# Tuning a minibinder against a DUF503 protein

The target is a DUF503 domain-containing protein from Bacillota. The site is a largely hydrophobic face of its β-sheet, bordered by a helix and a loop that offer polar side chains.

Target sequence: MIVYAECEYFIPTAHSLKEKRAVLQRMLTRTKQKYNVSIAEIDHQNTWQRVRLGIVTIASSREAADRELTNALHYLASNPQWEELNIWRDYV

Starting 68-residue binder: MDPKLARILEVLRKEAEALIKEEDSDNVRRQKENLARALSALIEEYAENGDSPYVKELARILAEIEKS

Modelled complex:
Amino acid sequence: MIVYAECEYFIPTAHSLKEKRAVLQRMLTRTKQKYNVSIAEIDHQNTWQRVRLGIVTIASSREAADRELTNALHYLASNPQWEELNIWRDYV
Amino acid sequence: MDPKLARILEVLRKEAEALIKEEDSDNVRRQKENLARALSALIEEYAENGDSPYVKELARILAEIEKS
């Protein structure tokens, strides 16, 4: 079972693409190490204060996939360097 | 092609490109296995539409991961 999510964040302290990419890469690396998700930036690549992520989870059941996705989203939201703007989920 | 499926494919392709370049490790192998399961599940889901460019691209990515 596959669950897909998109989420957007605002990075008020990023004043260059270099600063944005440092924050983003750290969070992507940590999230992939902790959770079984595929995750990448899918929009705002050239905007230094905006990030939109796509996240794919797979598990043996919808409940397990949804739980793993929820845990990953909670971890992403815990990053003090960005603010969550929205989350959107869909099921495949 | 469904815009949602195009977005999912973009995520999986970017992940595959990154993982192929990584040095082998237990964590990299785990991430590759997770990615392969997602790719296989999507291919199976859309197999009835066997001429779909989406299915062909998913299969190409899966082959690259398995070869790496």
């Amino acid at each position: 079972m596959i669950v897909y999510a998109e989420c957007e964040y605002f990075i008020p302290t990023a004043h260059s693409l270099k600063e944005k990419r440092a924050v983003l890469q750290r969070m992507l690396t940590r999230t992939k190490q902790k959770y079984n998700v595929s995750i990448a930036e899918i929009d705002h690549q050239n905007t230094w204060q905006r990030v939109r992520l796509g996240i794919v989870t797979i598990a043996s059941s919808r409940e397990a996939a949804d739980r793993e996705l929820t845990n990953a989203l909670h971890y992403l939201a815990s990053n003090p360097q960005w603010e969550e703007l929205n989350i959107w989920r869909d099921y495949v | 092609m469904d815009p949602k499926l195009a977005r999912i494919l973009e995520v999986l392709r970017k992940e595959a490109e990154a993982l192929i370049k990584e040095e082998d490790s237990d964590n990299v192998r785990r991430q590759k296995e997770n990615l392969a399961r997602a790719l296989s599940a999507l291919i199976e889901e859309y197999a009835e539409n066997g001429d779909s460019p989406y299915v062909k691209e998913l299969a190409r990515i899966l082959a690259e991961i398995e070869k790496s």

The binder meets this surface with two helices. Every structure here is computed rather than measured, as is every gain, loss or tie.

## 1. Val11 to His, Ala38 to Trp

Binder Val11, on the first helix, rests against target Ser38, Ile39, Gly54 and Val56, while Ala38, on the second, touches target Ile58. Predicted binding is far weaker, and the mutant cannot be placed reliably. Histidine may be too polar for valine's niche, though either substitution could be responsible.

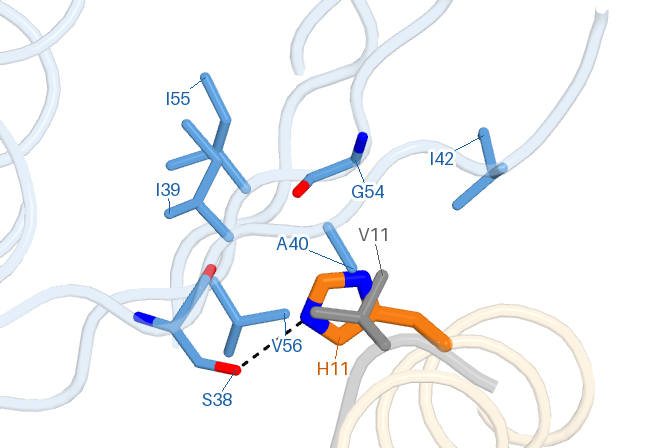
Val11 to His near target Ile39, Gly54 and Val56, with the old side chain gray, the new one orange and target residues blue. The close-ups each come from a single predicted structure, whose polar contacts are dashed; the description keeps to bonds found in a majority of the models.

## 2. Gln31 to Asp, Ala38 to Gly

On the second helix, Gln31 grazes target Lys32 and Ala38 meets target Ile58. The pair is computed to be neutral, so the starting design stays. Asp31 forms a salt bridge to Lys32 while Gly38 nearly loses Ile58, and the effects may cancel.

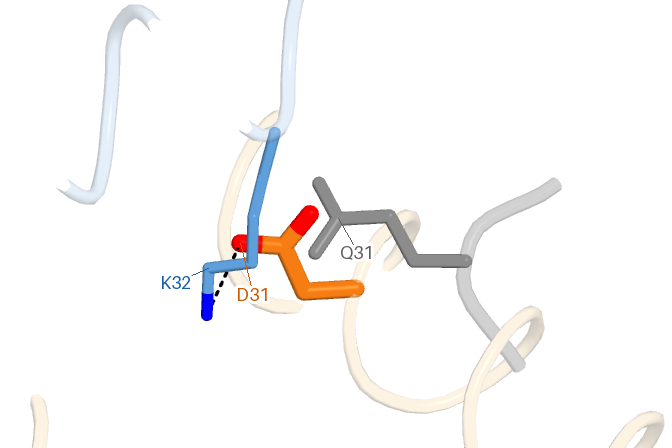
Gln31 to Asp beside target Lys32.

## 3. Asn34 to His, Ala38 to Tyr

Binder Asn34 lies against Asn36 in the target's loop, and Ala38 reaches only target Ile58. Predicted binding is much stronger, making this the running best.

His34 hydrogen-bonds to target Asn36 and touches Val37. Tyr38 spans target residues 36–38 and 56–58, hydrogen-bonding to the Asn36 side chain and the backbones of Asn36 and Ile58. A ring with a polar tip plausibly fills space that alanine left empty, though this mutant cannot separate the two contributions.

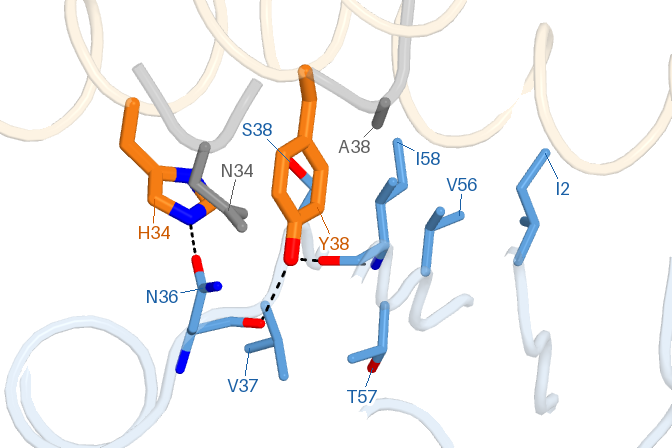
Ala38 to Tyr and Asn34 to His among target Asn36, Val37, Val56 and Ile58.

## 4. Leu12 to Tyr, Arg30 to Tyr

Leu12 and Arg30 only brush target Ser38 and Gln33, respectively. The mutant is computed to be strongly unfavorable. Tyr12 gains contact with target Ser38 and Val56, and Tyr30 with Gln33, but binder His34 loses its hydrogen bond. The bulky rings may nudge the binder out of position.

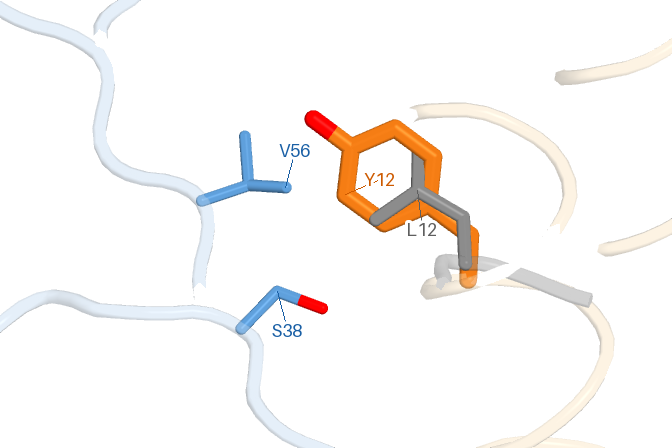
Leu12 to Tyr near target Ser38 and Val56.

## 5. Glu22 to Pro, Asn27 to Phe

Glu22, in a binder loop, skims target Gln25, and Asn27 skims target Thr29 and Gln33. Predicted binding is weaker. Pro22 makes no lasting contact, while Phe27 settles against Thr29 and Gln33. Binder Gln31, His34 and Tyr38 all give up hydrogen bonds, probably outweighing the added packing.

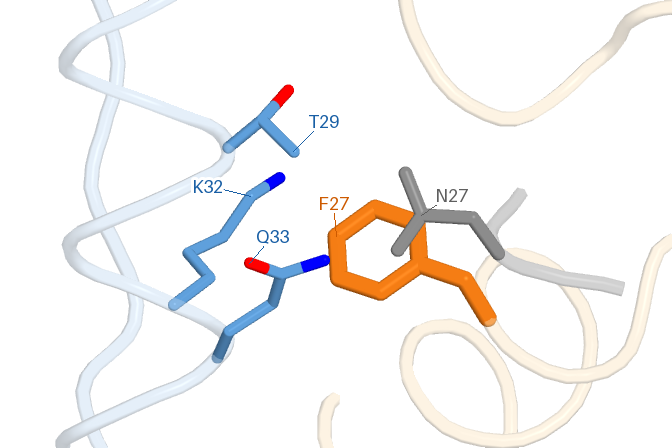
Asn27 to Phe beside target Thr29, Lys32 and Gln33.

## 6. Lys4 to Arg, Leu12 to Tyr

Lys4 forms a salt bridge with target Asp90, touches Val92 and bonds to the Tyr91 backbone; Leu12 grazes target Ser38. Predicted binding is much weaker. Arg4 keeps the backbone bond without the salt bridge. Tyr12 again reaches target Val56 while binder His34 loses contacts, casting suspicion on the tyrosine without isolating it.

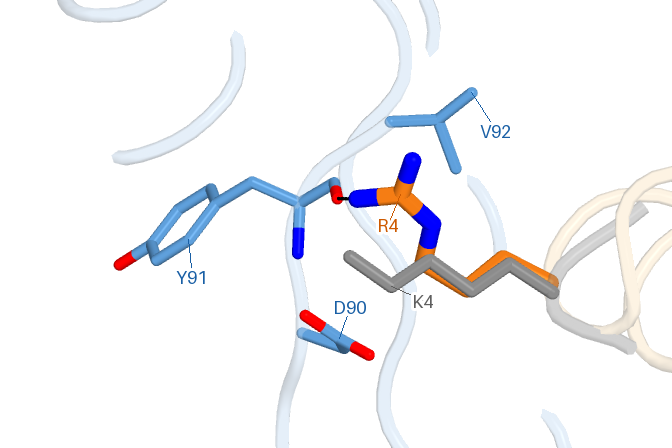
Lys4 to Arg near target Asp90, Tyr91 and Val92.

## 7. Ile8 to Met, Glu15 to Arg

Ile8 nestles among target Tyr4, Val56 and Val92. Glu15 pairs with target Lys32 and hydrogen-bonds to Ser38. These substitutions are computed to be highly unfavorable, with no dependable bound arrangement. Repulsion between the arginine and Lys32 is a reasonable guess.

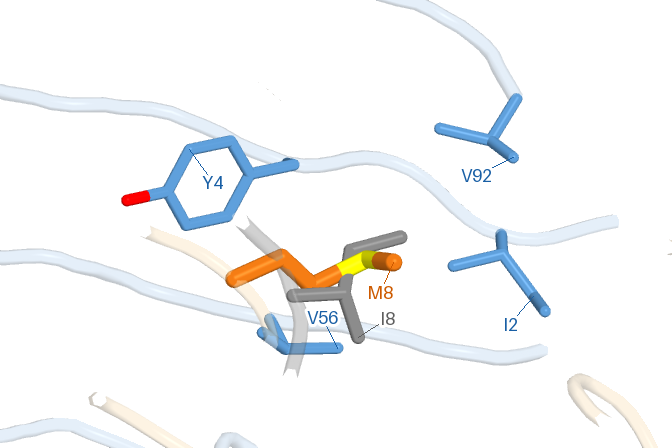
Ile8 to Met near target Tyr4, Val56 and Val92.

## 8. Leu42 to Lys, Tyr46 to Phe

Farther along the second helix, Leu42 covers target Ile2 and Ile58, and Tyr46 lightly touches target Ile2 and Val92. The result is far weaker predicted binding. Both new residues contact Ile2, but Lys42 leaves Ile58 and bonds to the target's Met1 backbone. A charge probably suits this greasy patch poorly.

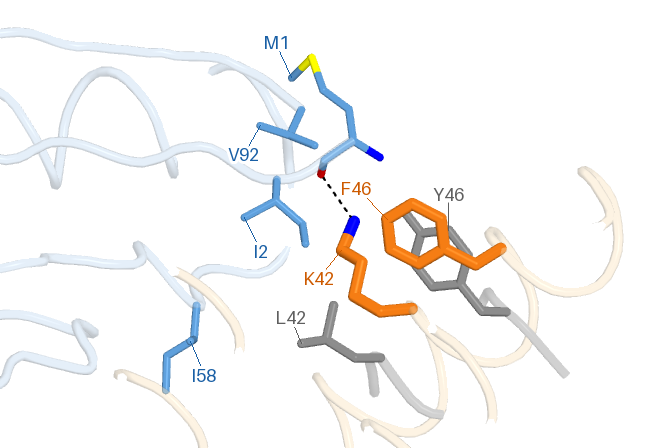
Leu42 to Lys and Tyr46 to Phe around target Met1, Ile2 and Ile58.

## 9. Arg7 to Leu, Glu15 to Asn

Arg7 lies against target Tyr4 and Trp88, and Glu15 holds its salt bridge to target Lys32. Binding is predicted to be much weaker. Leu7 retains only Tyr4, and Asn15 hydrogen-bonds to target Lys32 and Ser38. Neutral hydrogen bonds may not replace a charge pair, and losing Trp88 could also matter.

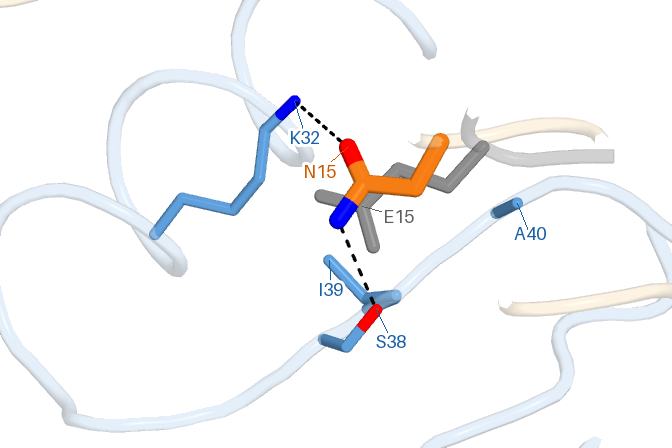
Glu15 to Asn beside target Lys32 and Ser38.

## 10. Lys14 to Ala, Glu15 to Ser

Lys14 touches target Ile42, while Glu15 engages target Lys32 and Ser38. Shortening both is computed to be very unfavorable. Ala14 and Ser15 hardly reach the sheet, and the missing salt bridge is again a likely contributor.

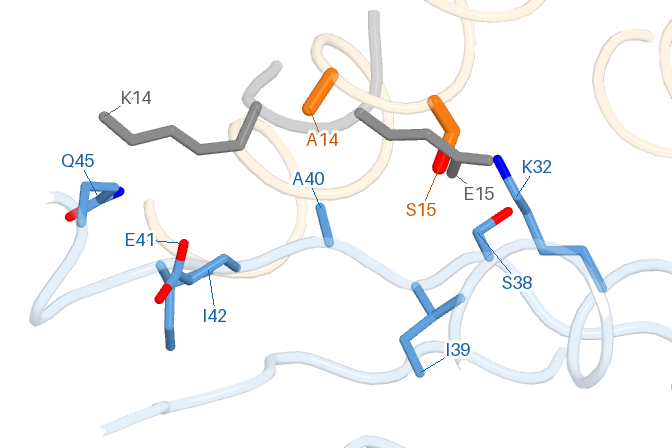
Glu15 to Ser and Lys14 to Ala near target Lys32, Ser38 and Ile42.

## 11. Ile8 to Glu, Leu12 to Gln

Ile8 sits on target Tyr4, Val56 and Val92, with Leu12 just reaching target Ser38. Predicted binding is far weaker, and no trustworthy complex emerges. Burying a carboxylate against hydrophobic residues would be costly, which may explain it.

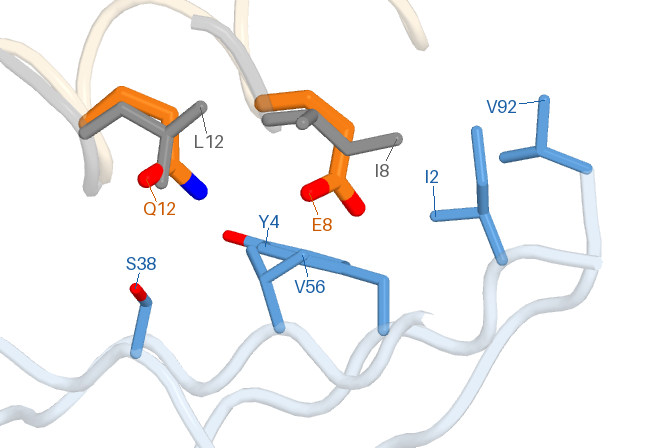
Ile8 to Glu and Leu12 to Gln, laid onto the earlier design's pose, near target Tyr4, Ser38 and Val56.

## 12. Arg7 to Gly, Leu35 to Val

Arg7 contacts target Tyr4 and Trp88; Leu35 brushes target Ser38. This pair is computed to be strongly unfavorable. Gly7 scarcely meets Tyr4, and Val35 has no stable partner. Glycine removes the packing against the aromatic rings and may also loosen the first helix.

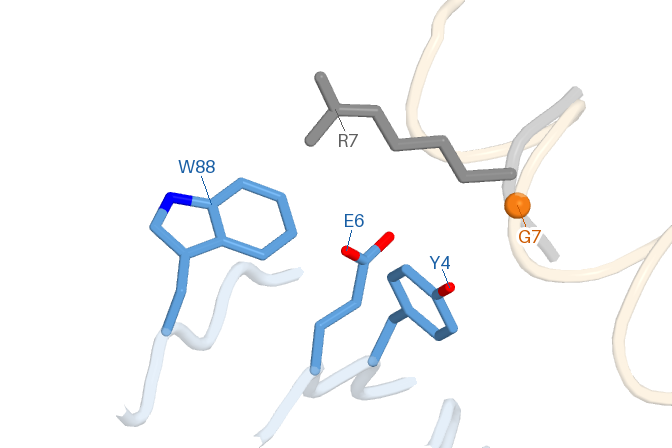
Arg7 to Gly near target Tyr4, Glu6 and Trp88.

## 13. Ile8 to Ser, Tyr46 to Leu

Ile8 bridges target Tyr4, Val56 and Val92, while Tyr46 skims target Ile2 and Val92. The mutant has much weaker predicted binding. Ser8 keeps only Val56, and Leu46 falls out of steady contact. Serine is probably too small and polar for this spot.

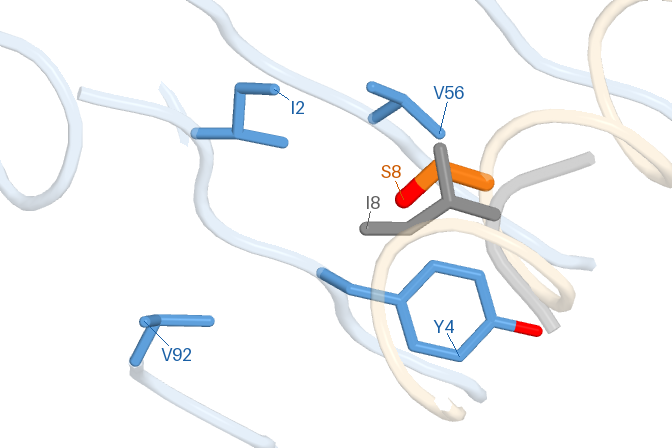
Ile8 to Ser among target Tyr4, Val56 and Val92.

## 14. Lys4 to Leu, Glu10 to Leu

Lys4 engages target Asp90, Tyr91 and Val92, whereas Glu10 has no consistent target partner. Predicted binding is stronger, and both leucines join His34 and Tyr38 in the running best.

Leu4 gives up lysine's polar bonds but lies against target Tyr4, Asp90 and Val92, and Leu10 reaches target Ile42. Wider hydrophobic coverage seems to outweigh the lost salt bridge, though neither leucine is tested alone.

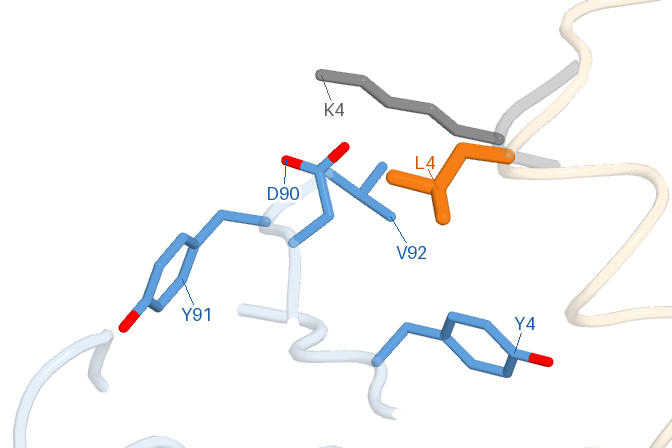
Lys4 to Leu beside target Tyr4, Asp90 and Val92.

## 15. Ala18 to Glu, Tyr38 to Ile

Ala18 makes no lasting target contact; Tyr38 links the target's Asn36 loop with the Val56–Ile58 strand. The mutant is computed to be unfavorable. Glu18 finds no partner either, and Ile38 keeps that strand but loses the loop and tyrosine's hydrogen bonds, the likelier cause.

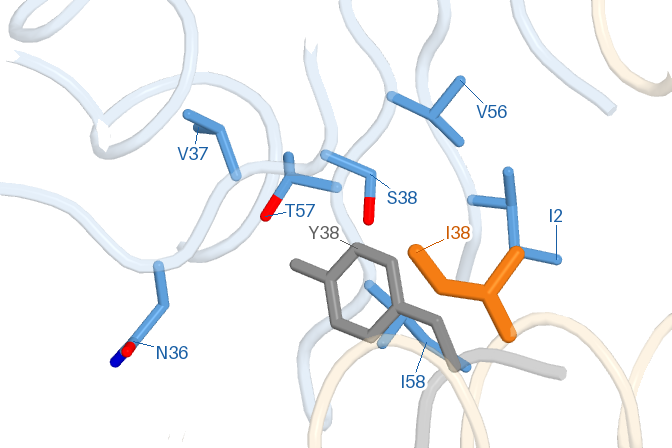
Tyr38 to Ile near target Asn36, Val56 and Ile58.

## 16. Gln31 to Arg, Arg37 to Glu

In the running best, Gln31 hydrogen-bonds to target Lys32, and Arg37 has no steady target contact. Predicted binding is far weaker. Arg31 still touches Lys32 but loses the bond, and their like charges may repel. Glu37 stays unengaged, so contacts do not reveal its role.

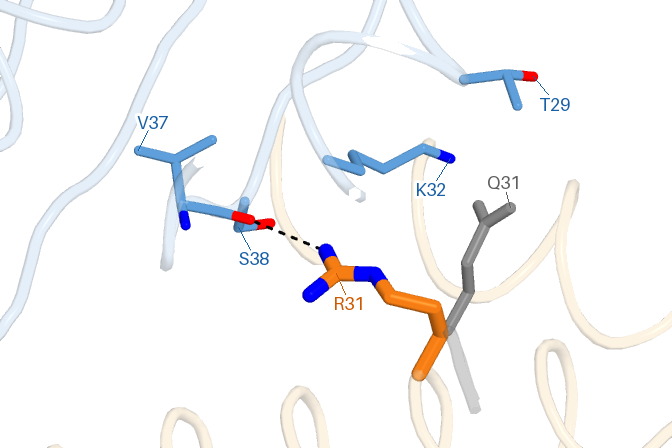
Gln31 to Arg near target Thr29 and Lys32.

## 17. Tyr38 to Ile, Ala41 to Gly

Tyr38 spans the target's loop and sheet, and Ala41 grazes target Ile58. Together the substitutions are computed to be highly unfavorable. Ile38 again loses the loop, Gly41 just reaches target Ile2, and binder Ile8 and Val11 both leave target Val56. Glycine may deepen the loss by making the second helix more flexible.

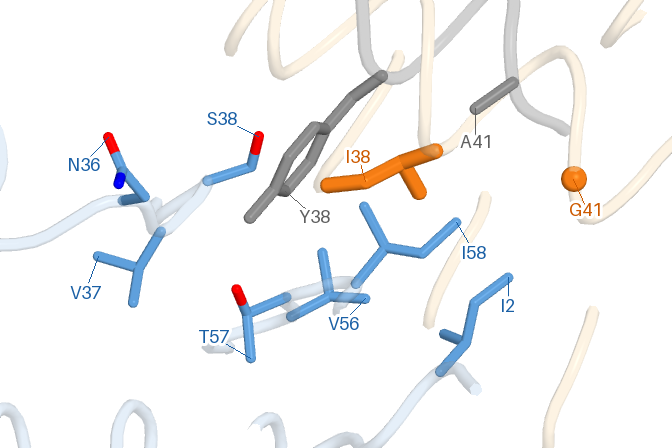
Tyr38 to Ile and Ala41 to Gly around target Ile2, Asn36 and Ile58.

## 18. Glu22 to Ala, Tyr38 to Ile

Glu22 brushes target Gln25, while Tyr38 hydrogen-bonds to target Asn36 and Ile58. Binding is predicted to be weaker. Ala22 has no stable contact, and Ile38 touches only the target's Val56–Ile58 strand. Every mutant carrying Ile38 loses ground, suggesting that hydrophobicity alone cannot replace tyrosine.

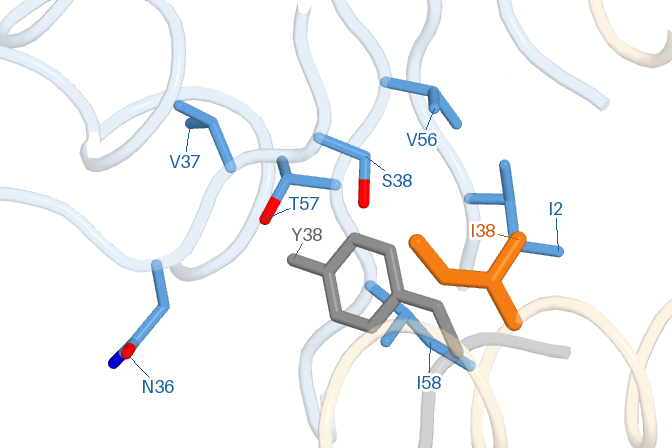
Tyr38 to Ile beside target Asn36, Val37 and Thr57.

## What this target wants

The best design overall is mutant 14, carrying Lys4 to Leu, Glu10 to Leu, Asn34 to His and Ala38 to Tyr. Its predicted binding is far stronger than the starting design's, and its interface is modelled with confidence.

Final sequence: MDPLLARILLVLRKEAEALIKEEDSDNVRRQKEHLARYLSALIEEYAENGDSPYVKELARILAEIEKS

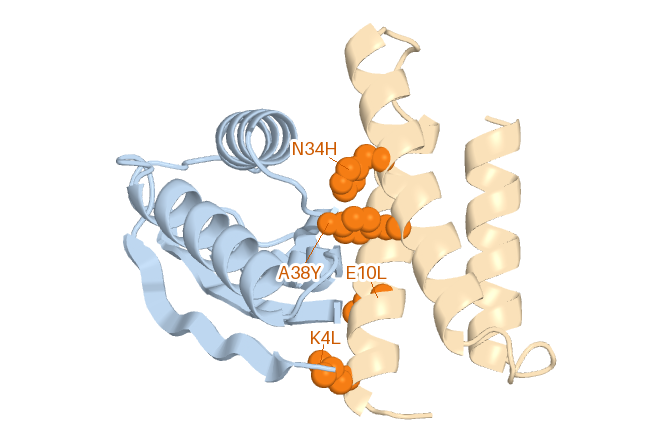
The final complex, with the target pale blue, the binder pale orange and side chains that differ from the start as orange spheres.

Because substitutions come in pairs, the preferences at single positions are inferences. On the binder's first helix, the predictions favor aliphatic side chains at positions 4, 8, 10 and 11, covering target Tyr4, Ile42, Val56 and Val92. They also favor keeping the long Arg7, which now pairs with target Glu6 beside Tyr4 and Trp88, and an acidic Glu15 facing target Lys32.

On the second helix, they favor Tyr38 for combined packing and hydrogen bonding, His34 and Gln31 as polar partners for target Asn36 and Lys32, and a hydrophobic Leu42 over target Ile2 and Ile58.

They disfavor polar or charged residues at binder positions 8, 11 and 42, positive charges near target Lys32, tyrosine at binder position 12, and glycine at 7 or 41. Added contacts seem to help only when most of the existing interface survives.